# Shaping a minibinder for a Stage 0 sporulation protein A homolog

The target is a Stage 0 sporulation protein A homolog from Bacillota.

Target sequence: MKLRALIVDDESPARKELRYLLQAFEDVQIVGEAANAIEALELIHNVEYSVIFLDIDMPGINGIEMAHQLRDQPNSPAVIFTTAHEEYAFDAFSVHALDYLLKPISPKRLDEALEKVREKEKTAVASHQTVPKNESGSPAKPLEVIPVDQRGKTILLRPDEIVYIYTDKDNVCVKTHKESYLTRFTLRDLESRLNPNQFFRSHRCYLVNIQRMRELIPYFNGTYTVVVDDAERSEIPVSRTQSRKLKEILGL

Starting binder: SKDEKITKKERKEIKKAIKELQKRARRLFKILLRLMREYGGEFREALEALIEAADFLAVKPKEIRTKREARRQRKFLRLVRRTLDEIERAARRR

Here is the predicted structure of the unmutated complex.
Amino acid sequence: MKLRALIVDDESPARKELRYLLQAFEDVQIVGEAANAIEALELIHNVEYSVIFLDIDMPGINGIEMAHQLRDQPNSPAVIFTTAHEEYAFDAFSVHALDYLLKPISPKRLDEALEKVREKEKTAVASHQTVPKNESGSPAKPLEVIPVDQRGKTILLRPDEIVYIYTDKDNVCVKTHKESYLTRFTLRDLESRLNPNQFFRSHRCYLVNIQRMRELIPYFNGTYTVVVDDAERSEIPVSRTQSRKLKEILGL
Amino acid sequence: SKDEKITKKERKEIKKAIKELQKRARRLFKILLRLMREYGGEFREALEALIEAADFLAVKPKEIRTKREARRQRKFLRLVRRTLDEIERAARRR
């Protein structure tokens, strides 16, 4: 599979340097270069790219504004920002770029960034070519009971008693209707061992029982808040990345 | 009640907390980019965590009108602060 790349930078020497570095990667095909955002957007309109290397420091419409315009489009290419100045890279917070490369570009960092593009392309191809998946994507058998600790004794919880699971510093905590318990499992362990049709990873710090969700509230910058039916009606964050998946699961 | 309007003082406190965390996030972003150039993917997860946390700092304080909304935002700011603390500790090991 060949990755189709666009290089966007207003400086010819910078484009030449990146072109040279990319030659080391046989699976990368450079399919265009642009000196400004207008040229780049025209190319992206007419050509399907896997990845765009986008200079943040361009005069006029800067790379961050260009990336915002791309974010709203279906099947948008992966964006990898390049910059000579760390201070300009900061404004990229609001854009969920796949990676960020500080100039002069390290070959090792470029290789790592391309690996992310390969993984994104592999996931996209699998989703496009696979039979629609419902609950069958989990490799591990769900746990029938989850051992938790309360005041020195082990309590065995059934999955339907759990409202959500969260991290608190170095601890992983399991929240039921009224109580919060410690567990020795990591959030990652529990995610792999619990039924993915019942528990959803809403955020890096949260795993939520889908059947205990009661409200889904849009929040800022593409995130959401979920209200669950524990005693406190706790509000759980849903990251931007996971929000799209949650909406698909809920038929939204 | 939770539908009670927040005071101007409460909104100002939230605005100040958001600005403080945005400054910290900006500083950490620069540090992580330099560390990733030098040490590679070791800090990649930290960068992803930072970007995810920053989404919760995009709140405009004037859009926080009720005590419930303020409590929600304060909870998320504590989560962001914890994430930034973890990233800082990881960065200081180098």
């Amino acid at each position: 599979m060949k990755l189709r790349a666009l290089i966007v930078d207003d400086e010819s020497p910078a484009r030449k340097e990146l072109r040279y570095l990319l030659q080391a990667f046989e699976d990368v095909q450079i399919v265009g270069e642009a000196a400004n955002a207008i040229e780049a957007l025209e190319l992206i309109h007419n050509v399907e790219y896997s990845v765009i290397f986008l200079d943040i420091d361009m005069p006029g419409i800067n790379g961050i504004e260009m990336a915002h315009q791309l974010r709203d489009q279906p099947n948008s290419p992966a964006v990898i920002f390049t910059t000579a100045h760390e201070e300009y890279a900061f404004d990229a917070f609001s854009v969920h770029a796949l990676d960020y490369l500080l100039k002069p570009i390290s070959p090792k960092r470029l290789d790592e960034a391309l690996e992310k593009v390969r993984e994104k392309e592999k996931t996209a191809v699998a989703s496009h070519q696979t039979v629609p998946k419902n609950e069958s994507g989990s490799p591990a058998k769900p746990l029938e009971v989850i051992p938790v600790d309360q005041r020195g004794k082990t309590i065995l919880l059934r999955p339907d008693e759990i409202v959500y699971i969260y991290t608190d510093k170095d601890n992983v905590c399991v929240k039921t209707h009224k109580e919060s318990y410690l567990t020795r499992f990591t959030l990652r362990d529990l995610e792999s061992r619990l039924n993915p049709n019942q528990f959803f990873r809403s955020h890096r710090c949260y795993l939520v029982n889908i059947q205990r969700m009661r409200e889904l509230i849009p929040y800022f910058n593409g995130t959401y808040t979920v209200v669950v039916d524990d005693a406190e009606r706790s509000e759980i964050p849903v990251s931007r990345t996971q929000s799209r998946k949650l909406k698909e699961i809920l038929g939204l | 009640s939770k539908d009670e309007k927040i005071t101007k003082k409460e909104r100002k406190e939230i605005k100040k907390a958001i600005k403080e965390l945005q400054k910290r996030a900006r500083r950490l972003f620069k540090i992580l980019l330099r560390l990733m150039r030098e040490y590679g993917g070791e800090f990649r997860e930290a960068l992803e965590a930072l970007i995810e946390a920053a989404d919760f700092l995009a709140v405009k304080p004037k859009e926080i009108r009720t005590k419930r909304e303020a409590r929600r935002q304060r909870k998320f700011l504590r989560l962001v602060r914890r994430t930034l603390d973890e990233i800082e500790r990881a960065a200081r090991r180098r």

Every structure and outcome here is a computed prediction, with no laboratory measurement behind it.

## The loops and the first and third helices

What does G40K/E63I do in the binder's loops, where Gly40 grazes target Lys108, Arg109 and Glu112, and Glu63 rests against target Phe220? The candidate ranks far lower than the starting design, which remains the parent. No reliable binding arrangement emerges. Lysine may be repelled by its basic neighbours, though either substitution could be responsible.

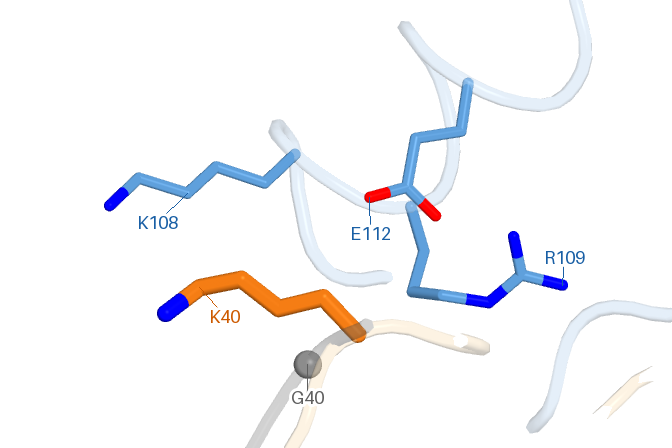
G40K near target Lys108, Arg109 and Glu112, with the old side chain gray, the new one orange and target residues blue. Only one of the repeated predictions is pictured each time, with dashes for its possible hydrogen bonds; only those that persist from model to model count as bonds in the text.

How does L79R fare in the third helix, where Leu79 lies against target His203 and Cys205? It ranks far lower, and the binder cannot be placed with confidence. A long, charged side chain probably fits poorly in this spot.

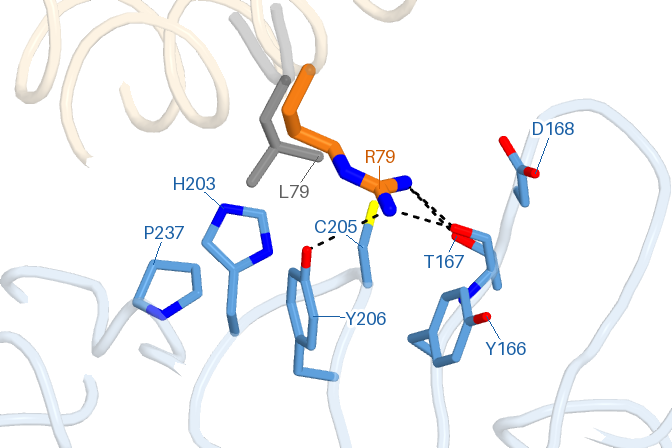
L79R beside target His203, Cys205 and Tyr206.

What about R37M, replacing a first-helix arginine that touches target Leu102? The ranking is essentially unchanged, so the parent stays. Methionine also touches Leu102, suggesting that this contact needs no positive charge.

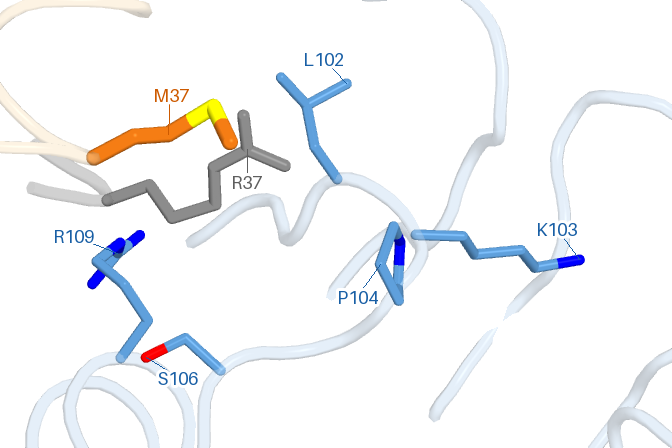
R37M near target Leu102 and Arg109.

What follows from R26K/L79S, with Arg26 leaning on target Phe90 and Leu79 on target His203 and Cys205? This pair ranks far lower and yields no dependable complex. Losing leucine's nonpolar bulk is a plausible cause, although R26K may contribute.

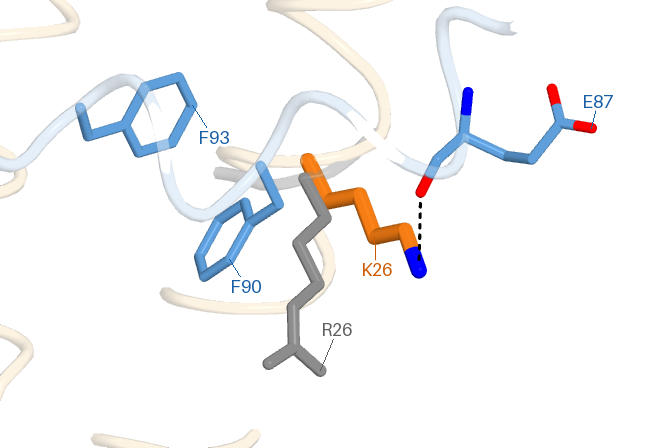
R26K beside target Glu87, Phe90 and Phe93.

How does R37D compare, reversing the charge of the arginine against target Leu102? It ranks higher and becomes the parent. Asp37 keeps that contact, and binder Leu33 now reaches Leu102 too. Since neutral methionine makes little difference, the gain may come from negative charge near target Arg109, though no salt bridge appears in this candidate.

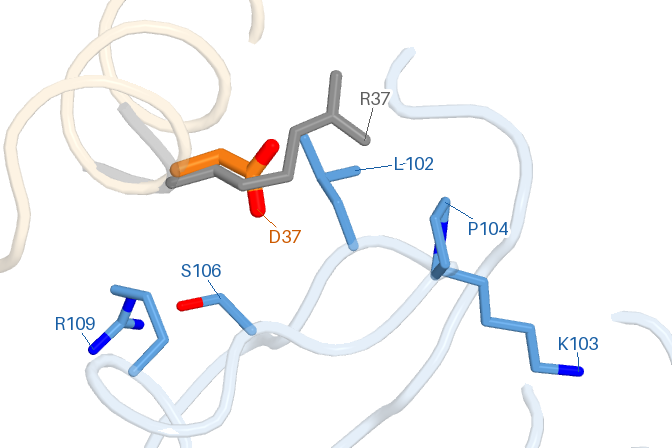
R37D near target Leu102 and Arg109.

## The central helix and its neighbours

What happens with R44E/E52D/E63Q, where Arg44 sits by the target's similarly charged Lys116, Glu52 meets its Ser239 and Glu63 its Phe220? The candidate ranks about level with the parent and is set aside. Glu44 forms a salt bridge with Lys116, Asp52 adds a hydrogen bond to target Thr241, and Gln63 stays on Phe220. These attractive-looking contacts bring no net gain.

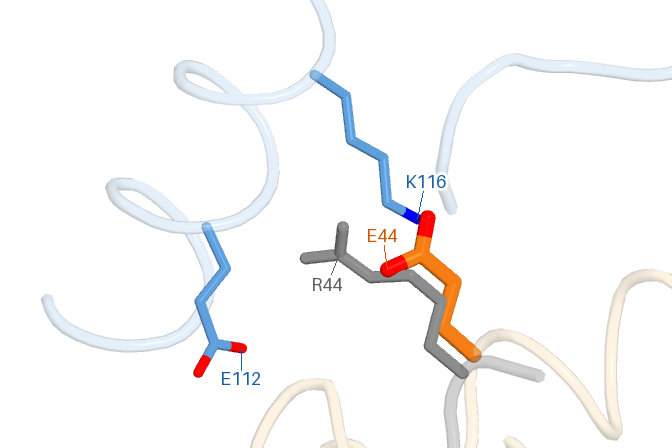
R44E beside target Glu112 and Lys116.

What is the effect of F56M, at a ring nestled among target His203, Tyr219, Thr223, Pro237 and Ser239? The result ranks far lower. Of those partners, methionine keeps only Pro237, and binder Val59 loses Tyr219 as well. The broad, rigid ring likely fills this site as a flexible chain cannot.

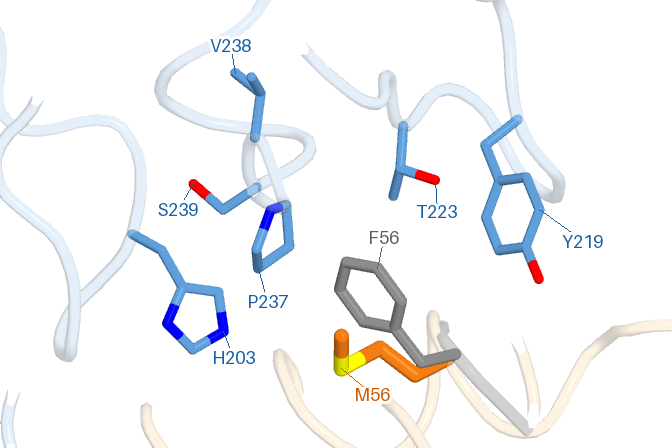
F56M among target His203, Tyr219, Thr223, Pro237 and Ser239.

Where does A49E/D55W land? Ala49 touches target Arg204, while Asp55 contacts target Thr223, hydrogen-bonds to His96 and Asn221, and pairs with Arg240's charge. The candidate ranks far lower, with no trustworthy placement. Bulky tryptophan would plausibly break that polar network, but its effect cannot be separated from that of A49E.

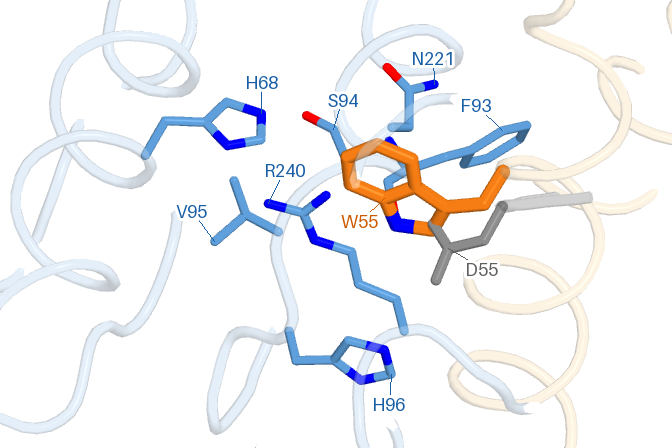
D55W near target His96, Asn221 and Arg240.

What comes of L33Q/Y39F/G40A, given that Leu33 touches target Glu86 and Leu102 while the other two make no lasting contact? Together they rank far lower. Gln33 keeps Leu102 and hydrogen-bonds to the backbone of target Tyr100, Ala40 meets target Lys108, and Phe39 remains unengaged. These contacts do not explain the drop; losing a hydrophobic side chain or a flexible glycine might.

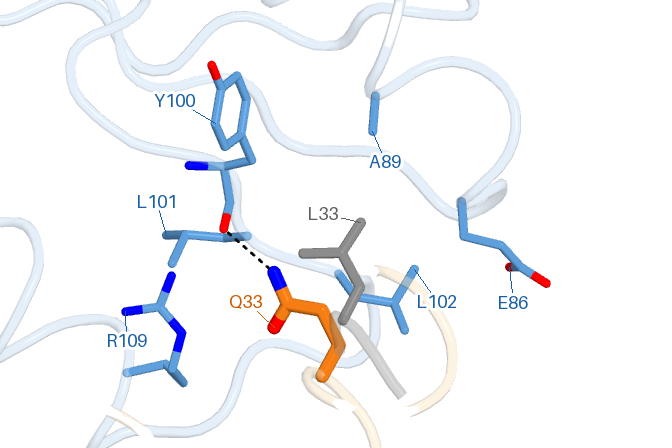
L33Q beside target Glu86, Tyr100 and Leu102.

How about E52K, at the glutamate resting on target Ser239? This reversal ranks far lower and leaves the binder's position uncertain. Aspartate is tolerated in an earlier candidate, so positive charge near target Arg204 is a likely problem.

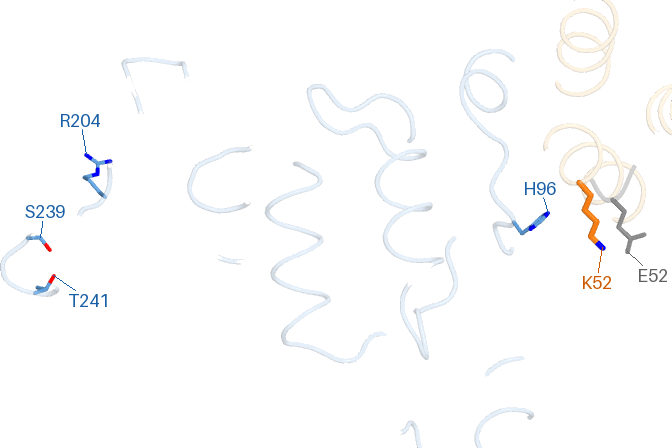
E52K near target Arg204, Ser239 and Thr241.

## The third helix and the interface margins

What does R82K do, where arginine hydrogen-bonds to both the backbone and side chain of target Thr167? It ranks lower than the parent. Lysine retains only the side-chain bond, perhaps because its single amino group cannot span both partners.

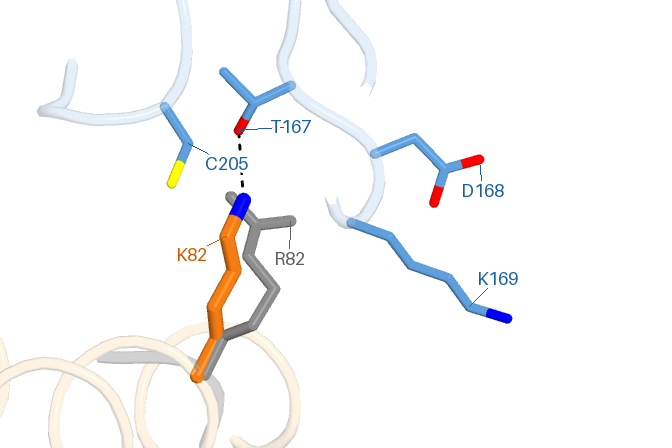
R82K beside target Thr167 and Asp168.

And R68K/L79Y/R82T? In the parent, Arg68 brushes target Glu235, Leu79 sits against target Cys205 and Tyr206, and Arg82 bonds to target Thr167. The trio ranks far lower, without a convincing complex. Every candidate replacing Leu79 fares badly, which points to that position, though shortening residue 82 may also cost something.

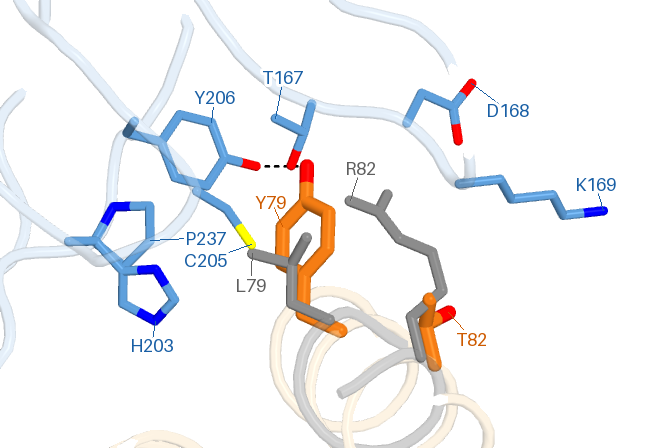
L79Y and R82T near target Thr167, Cys205 and Tyr206.

What about E45Q, at a glutamate that only skims target Arg188? The ranking hardly moves, and the parent is kept. Gln45 finds no consistent partner, suggesting that this position contributes little.

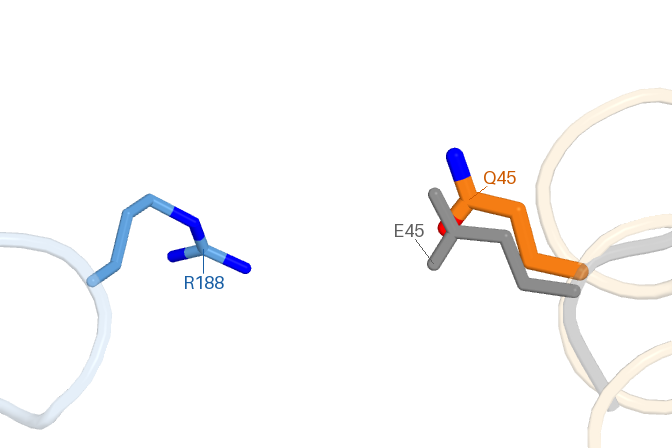
E45Q near target Arg188.

## The target's aromatic surfaces

How does A25K/F76W fare, with Ala25 against target Phe90 and Phe76 against target Tyr219 and Pro237? It ranks higher, and both substitutions join R37D in the parent. Lys25 still touches Phe90, while Trp76 keeps both partners and adds target Glu235 and Ile236. The larger ring may cover this surface better, although neither substitution is tested alone.

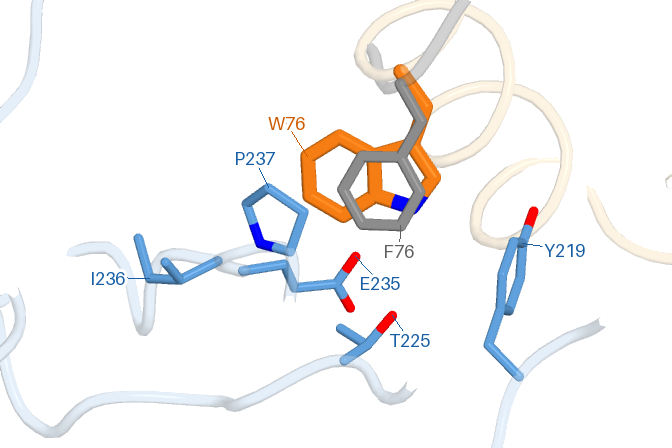
F76W among target Tyr219, Glu235, Ile236 and Pro237.

What happens with G41K/R44Y? Gly41's backbone hydrogen-bonds to target Glu112, and Arg44 forms a salt bridge with target Asp99 while lying near Lys116. This candidate ranks lower. Lys41 has no stable contact, while Tyr44 hydrogen-bonds to target Asp99, Arg109 and Lys116. Those bonds may not repay the loss of glycine at the start of the helix, but the cause is unresolved.

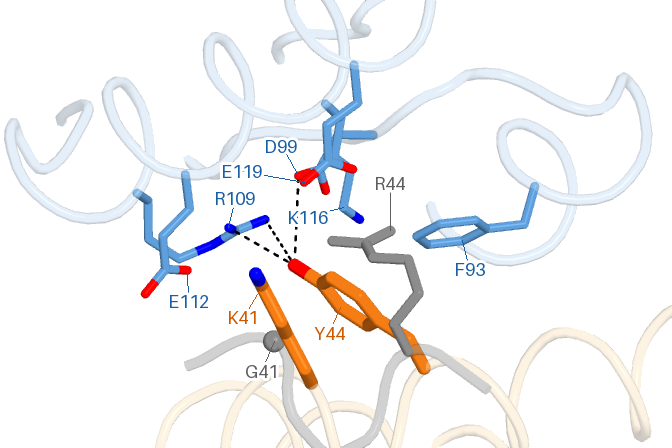
G41K and R44Y near target Asp99, Arg109, Glu112 and Lys116.

What does D37E/R44L/I51V bring, when Asp37 now pairs with target Arg109, Arg44 pairs with target Asp99 near Lys116, and Ile51 touches target Phe90 and Phe93? The combination ranks higher, and all three are kept. Glu37 holds the salt bridge and lies against target Leu102, Leu44 settles on target Phe93 and Tyr100, and Val51 adds target Ser94. Better hydrophobic packing and less repulsion from Lys116 may help, but no single substitution can take the credit.

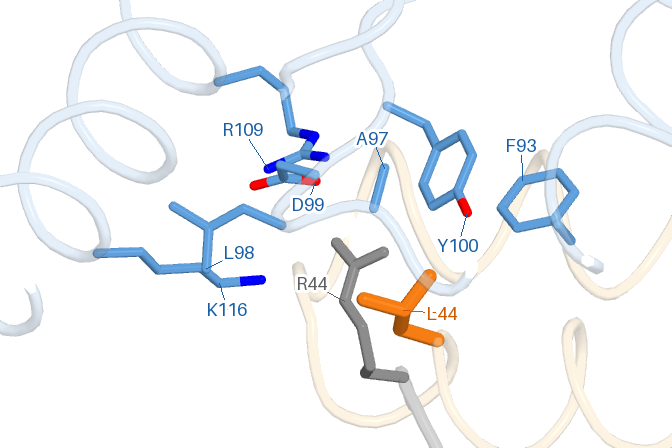
R44L beside target Phe93, Asp99, Tyr100 and Lys116.

## The whole interface

The best design carries A25K/D37E/R44L/I51V/F76W on top of the earlier R37D, and ranks far higher than the start.

Final binder: SKDEKITKKERKEIKKAIKELQKRKRRLFKILLRLMEEYGGEFLEALEALVEAADFLAVKPKEIRTKREARRQRKWLRLVRRTLDEIERAARRR

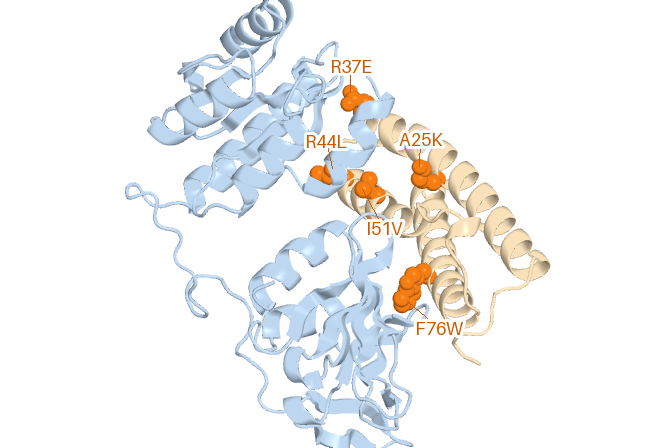
The final complex, with the target pale blue, the binder pale orange and side chains that differ from the start as orange spheres.

What does this target want from a binder? The predictions favor nonpolar cover over two surfaces. Binder Phe29, Leu33, Leu44, Leu47 and Val51 gather around target Phe90, Phe93 and Tyr100. The region around target His203, Tyr206, Tyr219 and Pro237 takes an aromatic ring at binder position 56, leucine at 79 and, in the best design, tryptophan at 76.

Around these surfaces, the predictions favor acidic binder residues at 37, 52 and 55, near target Arg109, Arg204 and Arg240 respectively, and arginine at 82 for target Thr167. They disfavor positive charge at 52 or 79, methionine at 56 and lysine at 82. Replacing binder Gly40 or Gly41, making 33 polar or putting a bulky ring at 55 also looks risky, though that evidence comes only from combined substitutions.